# Tuning a minibinder for a short-chain dehydrogenase/reductase

The target was a short-chain dehydrogenase/reductase (SDR) from Myxococcota.

Target sequence: MSDSLNSVITGAGSGLGRALALEIARRGGRVVVSDIDEASADETRVLVERAGSKALALRCDVTDAADVDRLSEEATTWLGEVDFVANNAGVALSGPFSELSLDDWKWIVDINLWGVVHGCRSFLPAMKARGRGYVLNVASMAGLVSVPTLAPYNATKAAVVALSESLYGEYQRHGVQVSVLCPTFFATNIANTGRGVVNERAKARVAKLMHRSRVQAPEVALAAVEGALAGDLYILPMSDGRQMWRLQRLMPTRFYSWLMRRLDFDT

Starting binder: MRDRLSSEEILERQLELFDDFLEFFKEEGDINAHDEATALGGILFADKRDDFPNEEAYEESVRRFLEIVEERR

The two are predicted to dock like this:
């Protein structure tokens, strides 16, 4: 019996999206790798093919609903049926709230939230009609436990968590699994793809959190695919993230007082 | 591929959390600070269960945690 997952991944040109594509390939799945950067998507295509599977690289701007509809149509033609969709395209934005522009806010909301909405809207109808499929929405621990100087990022990732919870409830009875992935910070291209007005102390804090992580993109991708196939709504691959989320629920407001001290924010 | 923490490294991080909780509760004036920090540290240890190679290693680490924090009372 075939376990292959014919998949579409947004933001697949680098980082976690690339790692997801390679994990699908490892399982014998064919992969449509999409990115706004066509060259980066093609790089991932080459890597998937070297790993022994087939890939199609497509340019897609997830902020454009028509472009996502085109991605869905072309992917369906090439794959036949789309078994698995990862709405992974996303960017970071950091800085004190007072120093972030409304244009920066609009930019990150268009990508991190609307990009996921467009993917869900385009891919879910066919999955529902077939009575099977997997949608993985890539959020962050920032969407569950919000730290200072990441307000727009936190807000968009929290919205993706809420969207995923709602869709899980709506689609479970139709045989469609919706999952939300909430990794902690790990080594990615966040500085190369993000925007931000950050002082040196804030940069040091983020770097410290990222440096402590031992989990890398391949392990996150493995946990994401395994969790989705297992029917998990929440996929929190790092134990530190699971601890922080539990602690917040055990002592909500006191948790933030404790966390601010731990992050050296109450000086 | 995966760069796992050793059982000893996991225990060390849990003891760091305990110390942070203990100091936080003492600064709040909680007369039960040690017991509360121990309870939270123990509860949160369960979120690390899958980081251990097996259940025996996890249970040994929890036992060591409880012994160490009691010695620090």
């Amino acid at each position: 019996m075939s376990d292959s997952l014919n998949s579409v991944i947004t933001g697949a040109g680098s980082g976690l999206g690339r790692a997801l594509a390679l994990e699908i390939a490892r399982r014998g799945g064919r992969v449509v790798v999409s990115d706004i950067d066509e060259a980066s998507a093609d790089e991932t295509r080459v890597l998937v093919e070297r790993a022994g599977s087939k890939a199609l690289a497509l340019r897609c701007d997830v902020t454009d609903a028509a472009d996502v509809d085109r991605l869905s149509e072309e992917a369906t033609t090439w794959l036949g049926e789309v078994d698995f969709v990862a709405n992974n395209a996303g960017v970071a934005l950091s800085g004190p709230f007072s120093e972030l522009s409304l244009d920066d806010w609009k930019w990150i909301v268009d990508i991190n939230l609307w990009g996921v909405v467009h993917g869900c809207r385009s891919f879910l109808p066919a999955m529902k009609a077939r009575g099977r499929g997997y949608v993985l929405n890539v959020a962050s621990m920032a969407g569950l436990v919000s730290v200072p100087t990441l307000a727009p990022y936190n807000a968009t990732k929290a919205a993706v968590v809420a969207l995923s919870e709602s869709l899980y409830g709506e689609y479970q009875r139709h045989g469609v699994q919706v999952s939300v992935l909430c990794p902690t910070f790990f080594a990615t291209n966040i500085a190369n793809t993000g925007r931000g007005v950050v002082n040196e102390r804030a940069k040091a804090r983020v770097a410290k959190l990222m440096h402590r992580s031992r989990v890398q993109a391949p392990e996150v991708a493995l946990a994401a695919v395994e969790g989705a196939l297992a029917g998990d709504l929440y996929i929190l691959p790092m134990s530190d993230g699971r601890q922080m989320w539990r602690l917040q629920r055990l002592m909500p407001t006191r948790f933030y007082s404790w966390l601010m001290r731990r992050l050296d924010f109450d000086t | 591929m995966r760069d796992r923490l050793s059982s000893e490294e996991i225990l060390e991080r849990q003891l760091e959390l305990f110390d942070d909780f203990l100091e936080f509760f003492k600064e709040e004036g909680d007369i039960n600070a040690h017991d509360e920090a121990t309870a939270l540290g123990g509860i949160l240890f369960a979120d690390k269960r899958d980081d251990f190679p097996n259940e025996e290693a996890y249970e040994e680490s929890v036992r060591r945690f409880l012994e160490i924090v009691e010695e620090r009372r």

Every structure and change in binding described here was computed, not measured.

## 1. D3S+E23G

With D3S+E23G included, the binder was predicted to outbind the starting design. Loop residue D3 had rested against target R214, whereas serine found no steady partner. In helix 1, E23 had no lasting contact and glycine only grazed target R261. Meanwhile, binder M1 settled against target V215, E219 and P237. Neither mutation could be credited alone, and both were carried forward.

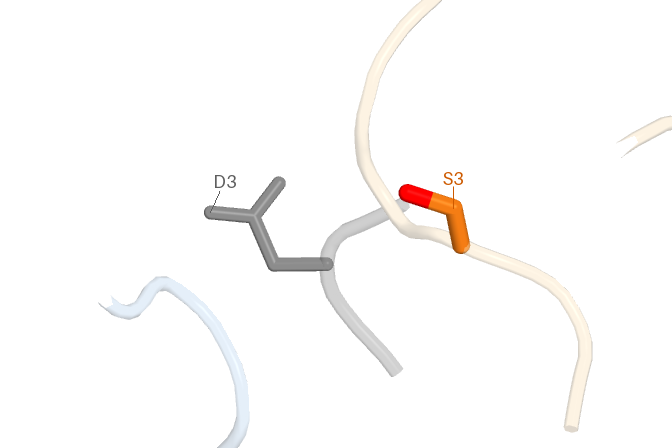
D3S, with the old binder laid onto the new pose: old side chains are gray, new ones orange and target residues blue, though none is close enough to appear here. The close-ups each come from a single predicted structure, whose polar contacts are dashed; the text goes by what most predictions agree on, which may be fewer bonds.

## 2. E16M+F24H+L40I

In the E16M+F24H+L40I variant, predicted recognition of the target was far poorer than in the best design so far. Methionine gave up E16's salt bridge to target R212. In helix 2, L40 had leaned on target L247 and M251, but isoleucine, which branches nearer the backbone, scarcely reached L247. Histidine kept F24's packing and added hydrogen bonds to target W258 and R261, yet the combination was dropped.

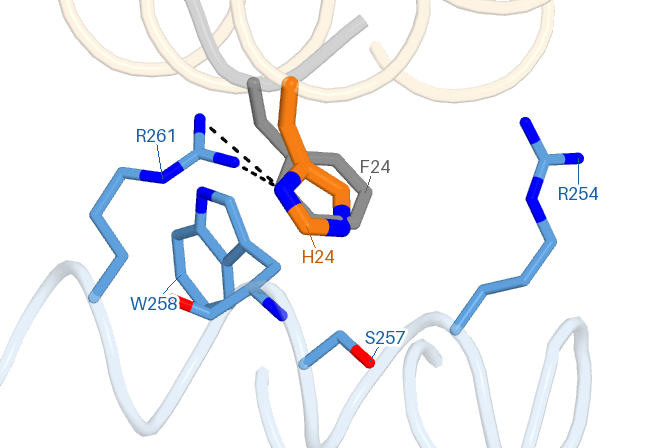
F24H beside target R254, S257, W258 and R261.

## 3. F18Y

For F18Y, computed recognition was about equal to that of the best design so far. Neither ring made steady contact with the target from this helix 1 position, so the added hydroxyl presumably had little to offer. F18 stayed.

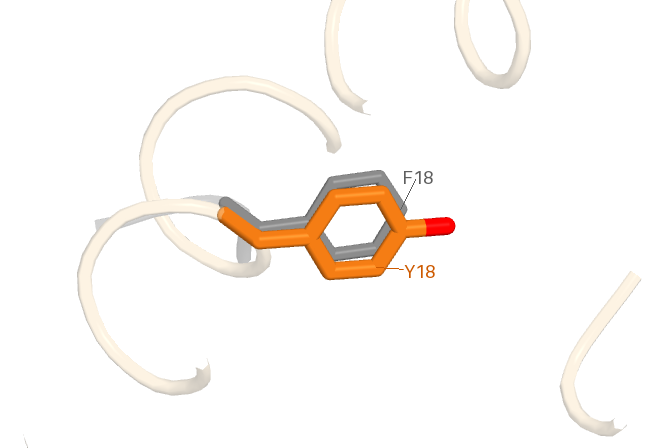
F18Y, with no target residue near enough to draw.

## 4. F21L

F21L appeared beneficial to predicted binding and was kept. In helix 1, leucine nestled against target L247 and W258, as phenylalanine had. Elsewhere, binder F24 gained contact with target R254, and binder L40 with target L250. A smaller but still hydrophobic side chain may have let both helices sit more snugly.

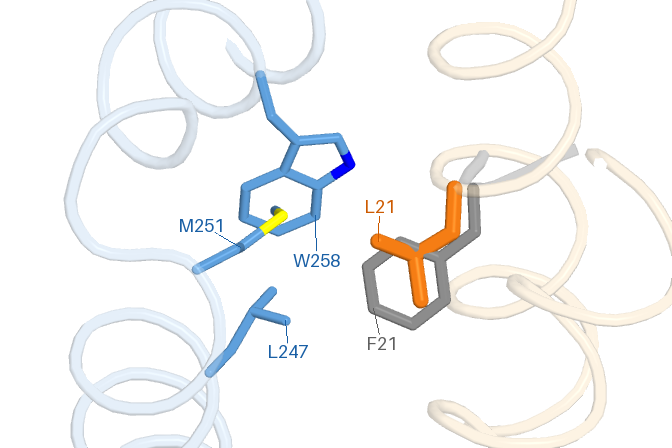
F21L among target L247, M251 and W258.

## 5. R13E+D50E

With R13E+D50E, the binder was expected to track the best design so far closely. In helix 1, R13 had formed a salt bridge with target D240 while sitting near the like charges of target R212 and R214. Glutamate reversed the compromise, pairing with R212 but facing D240. In helix 2, E50 turned a faint contact with target R242 into a salt bridge. Gains and losses may have cancelled, and neither mutation was kept.

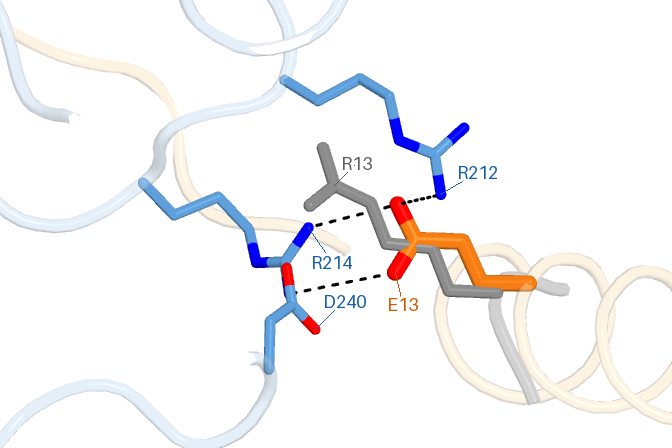
R13E near target R212, R214 and D240.

## 6. E27R

In the E27R variant, modelled recognition was much poorer. A salt bridge from helix 1 to target R261 became a meeting of two positive charges, and binder F24 lost its contact with that arginine too. Repulsion probably unsettled the neighboring packing, and E27 stayed.

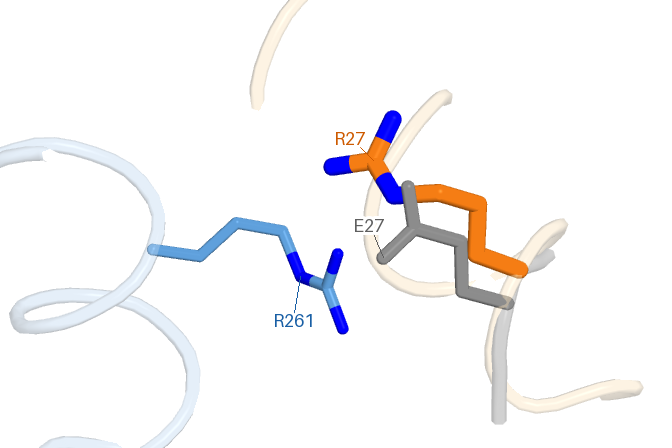
E27R next to target R261.

## 7. M1F

With M1F, predicted recognition was essentially unchanged. The terminal methionine had lain against target V215, E219 and P237, while phenylalanine only brushed E219. That patch therefore seemed to contribute little. The mutation was not adopted.

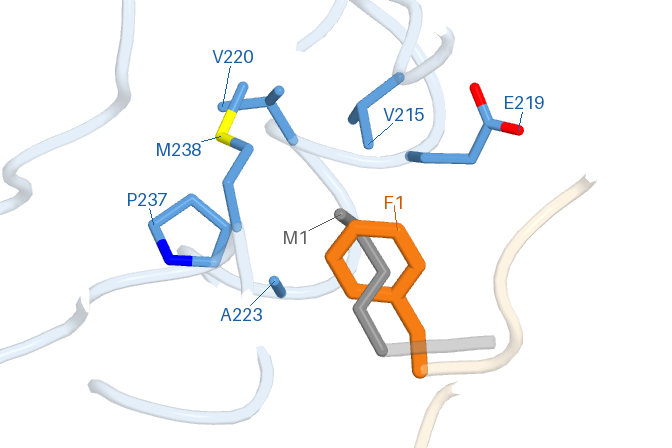
M1F with target V215, E219, P237 and their neighbors.

## 8. R13K+E16Q+E28K

R13K+E16Q+E28K appeared highly detrimental to predicted binding and was discarded. In helix 1, R13 had paired with target D240 and E16 with target R212, while E28 had grazed target R254. The candidate could not be placed reliably, so its contacts were unknown. Making the helix more positive plausibly suited this arginine-rich surface poorly.

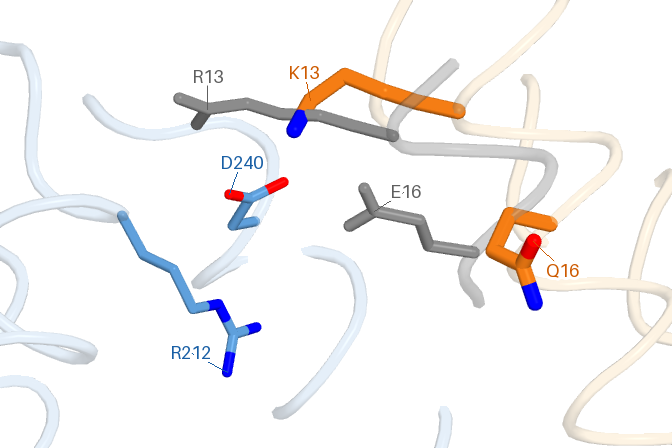
R13K+E16Q near target R212 and D240.

## 9. L21F+L40K

Carrying L21F+L40K, the binder was predicted to fall far short of the best design so far, and no dependable pose emerged. Both leucines had touched target L247, with L21 also meeting target W258 and L40 target L250. Phenylalanine had been workable at position 21 earlier, so suspicion fell on putting a charged lysine against a hydrophobic patch, although L40K was not tested alone. Both leucines stayed.

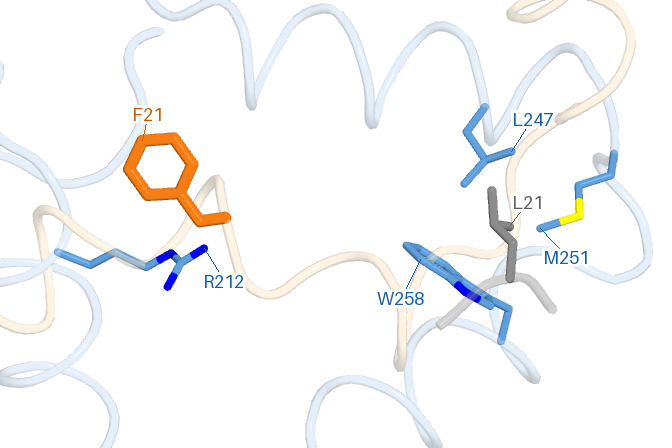
L21F laid onto the earlier design's pose, with target R212, L247, M251 and W258.

## 10. L17A+L21R

In the L17A+L21R variant, computed recognition was far weaker. Both helix 1 leucines had pressed against target W258. Alanine offers much less surface and arginine is costly to bury, which may explain why the candidate had no trustworthy pose. It was set aside.

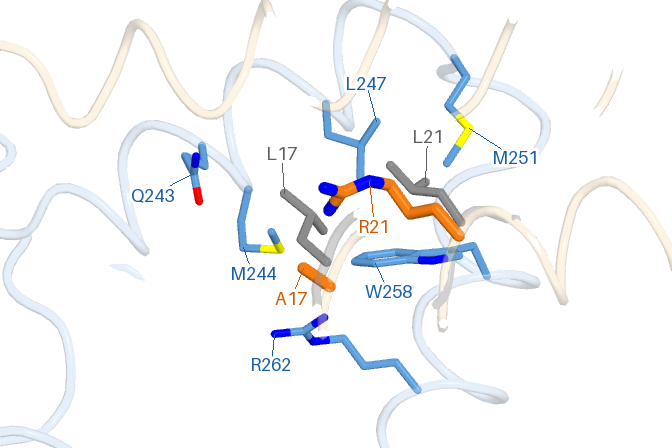
L17A+L21R laid onto the earlier design's pose, with target residues including M244, L247 and W258.

## 11. K48F+D50E

For K48F+D50E, predicted recognition was far below that of the best design so far, and the binder's placement became uncertain. In helix 2, K48 had hydrogen-bonded to target S239, lain along target Q243 and paired with target D240, while D50 only skimmed target R242. Phenylalanine can supply neither of lysine's polar interactions. Since D50E had been tolerated in candidate 5, K48F was the likelier cause, but neither was kept.

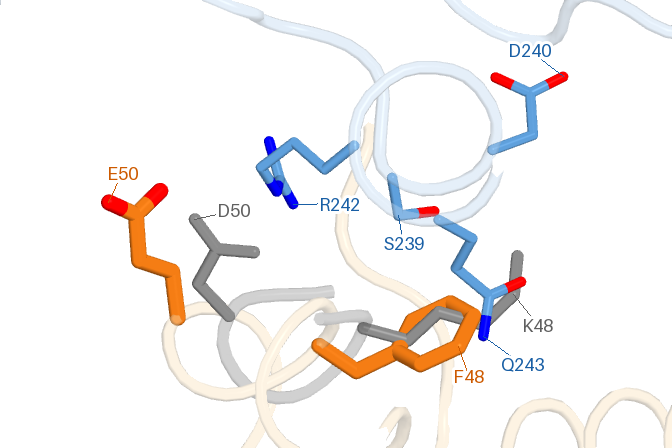
K48F+D50E beside target S239, D240, R242 and Q243.

## 12. L5F+F24Y

L5F+F24Y appeared inconsequential for predicted binding and was not adopted. Loop position 5 still leaned on target R214. Tyrosine preserved F24's packing against target R254, S257, W258 and R261 and added hydrogen bonds to the first two, while binder R13 lost contacts with target R212. New hydrogen bonds often gain little because they replace bonds to water.

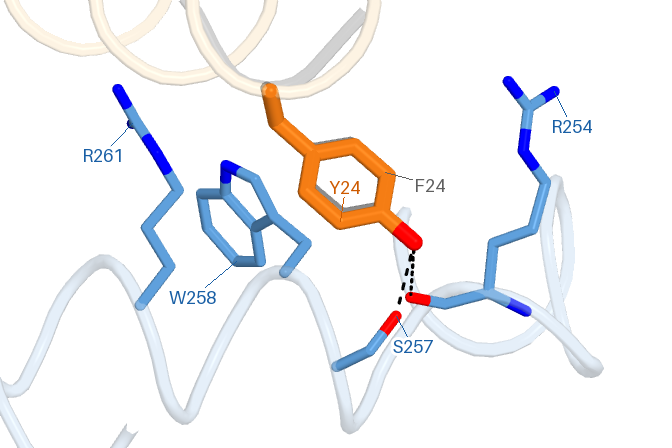
F24Y among target R254, S257, W258 and R261.

## 13. L17E+K48V

With L17E+K48V included, the binder was expected to underperform the best design so far. Glutamate traded L17's packing against target W258 for salt bridges to target R212 and R262. Valine lost K48's hydrogen bond and salt bridge, hardly reaching target S239 and Q243. Elsewhere, binder D20 gained bonds to target W258 and R261, and binder M1 left its patch. The new polar contacts apparently could not repay the losses, and the pair was dropped.

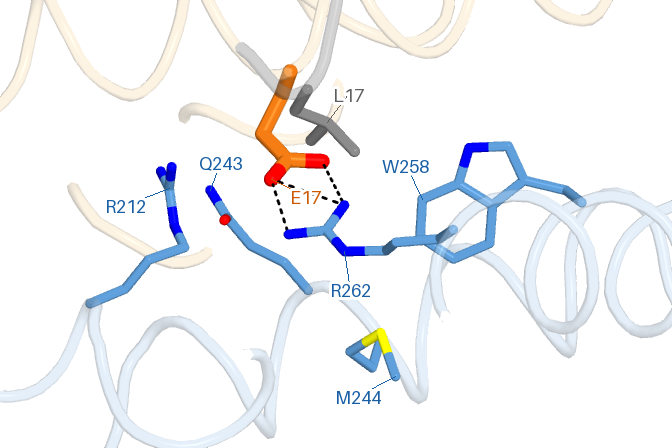
L17E with target R212, Q243, M244, W258 and R262.

## 14. L21Q

In the L21Q variant, predicted recognition was much poorer, with no reliable pose. Glutamine is close to leucine in size but brings a polar amide to a spot that had faced target L247 and W258. This single mutation was the clearest sign that position 21 needed a hydrophobic side chain, and leucine remained.

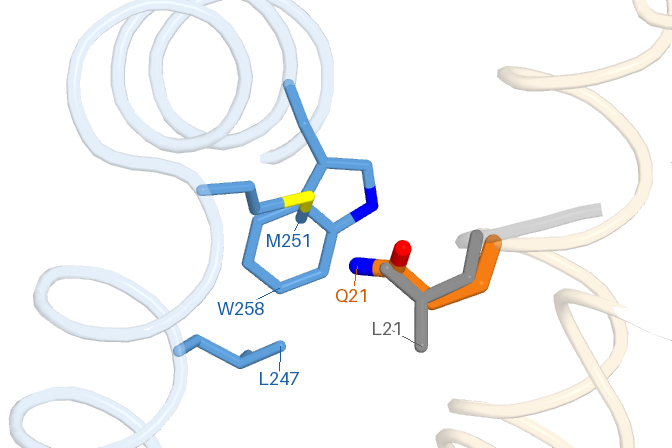
L21Q near target L247, M251 and W258.

## 15. D50W

With D50W, modelled recognition was far worse than in the best design so far. Aspartate had made only glancing contact with target R242, and tryptophan made no steady contact at all. The contacts did not explain so large a drop. D50 stayed.

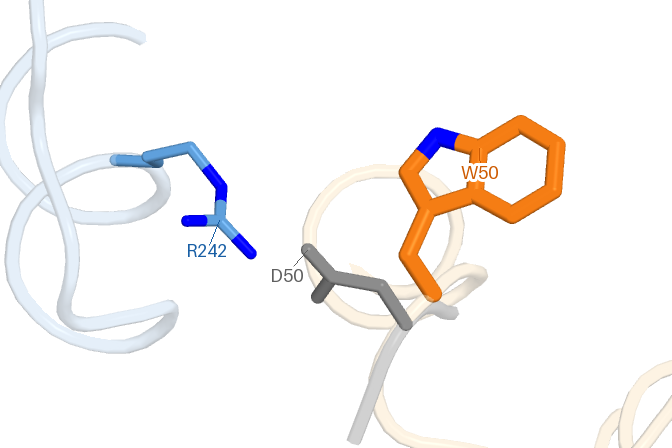
D50W with target R242.

## 16. R4G+R13E+D47E

R4G+R13E+D47E appeared beneficial to predicted binding, and all three mutations were carried forward. Glycine removed a salt bridge between the binder's opening loop and target E219. E13 hydrogen-bonded to target H211 and escaped R13's repulsion from target R212 and R214, though it now faced the like charge of target D240. In helix 2, the longer E47 kept D47's salt bridge to target R246 and added one to target R242. Binder I43 also gained contact with target L250. This candidate alone could not show which mutation mattered.

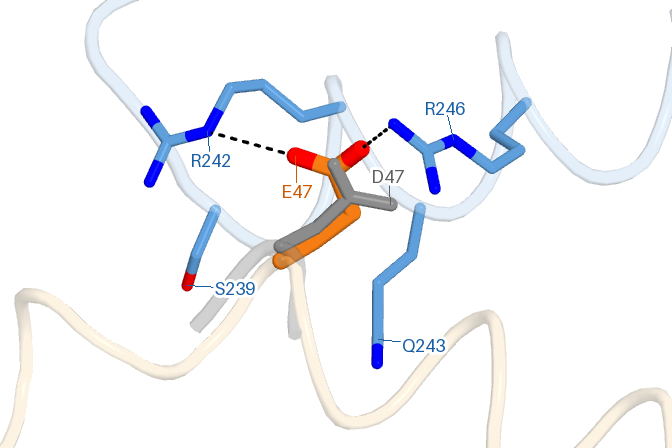
D47E beside target S239, R242, Q243 and R246.

## 17. E47D

With the reversion E47D, the binder was predicted to stay level with the best design so far. Aspartate lost the salt bridge to target R242 but retained the one to target R246, along with its backbone hydrogen bond. Either acid seemed to serve, suggesting that the previous gain owed more to R4G, R13E or both. E47 was retained.

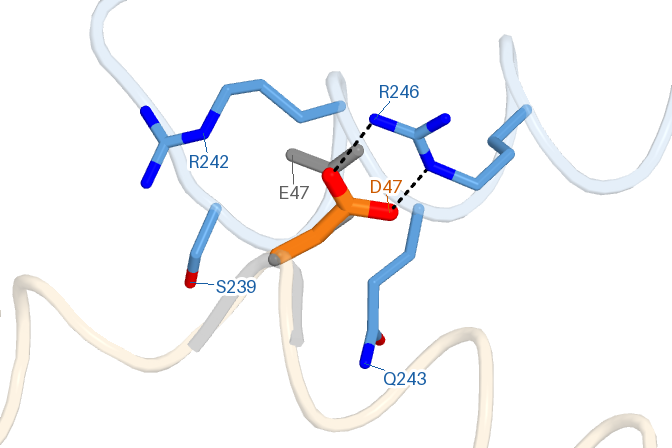
E47D beside target S239, R242, Q243 and R246.

## 18. F24W+F25K+E47M

In the F24W+F25K+E47M variant, computed recognition was far poorer, and no credible pose was found. F24 had fitted among target R254, S257, W258 and R261, and its helix 1 neighbor F25 against target M251 and R254. E47 had bridged target R242 and R246. A bulkier ring, a positive charge near R254 and the loss of an acid could each have hurt. None was kept.

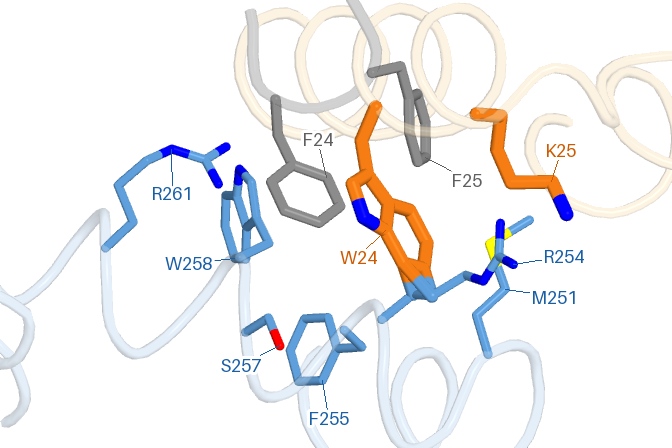
F24W+F25K with target residues including M251, R254, W258 and R261.

## The final design

Candidate 16 was the best overall, with predicted binding far better than that of the starting design. It carried D3S+R4G+R13E+F21L+E23G+D47E.

Final binder: MRSGLSSEEILEEQLELFDDLLGFFKEEGDINAHDEATALGGILFAEKRDDFPNEEAYEESVRRFLEIVEERR

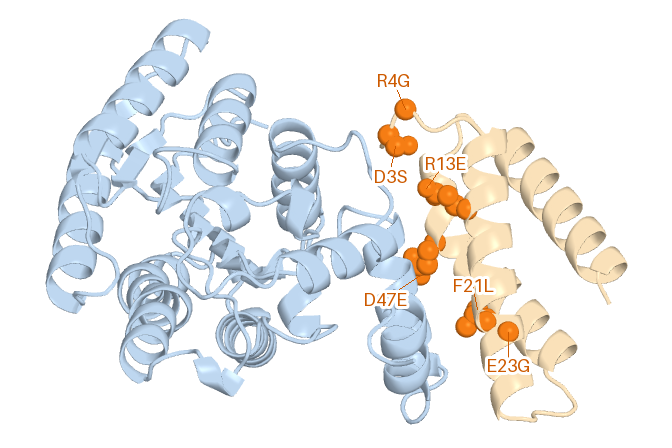
The final complex, with the target in pale blue, the binder in pale orange and side chains that differ from the start as orange spheres.

## What this target wants from a binder

The predictions favored a hydrophobic center, with binder L17, L21, F24, F25, L40, I43 and L44 covering target L247, L250, M251 and W258. The evidence was cleanest at position 21, where leucine beat phenylalanine and glutamine fared far worse. Position 24 accepted phenylalanine or tyrosine, while histidine and tryptophan appeared only in losing combinations.

Around that center, the predictions favored acids facing the target's arginines, especially binder E27 opposite target R261 and either acid at position 47 opposite target R246. Binder K48 was the positive charge that seemed worth preserving, paired with target D240 and S239.

They disfavored polar or charged residues in the hydrophobic center, added positive charge along helix 1, and tryptophan at position 50. Extra hydrogen bonds and salt bridges did not rescue predicted binding in candidates that also gave up hydrophobic packing.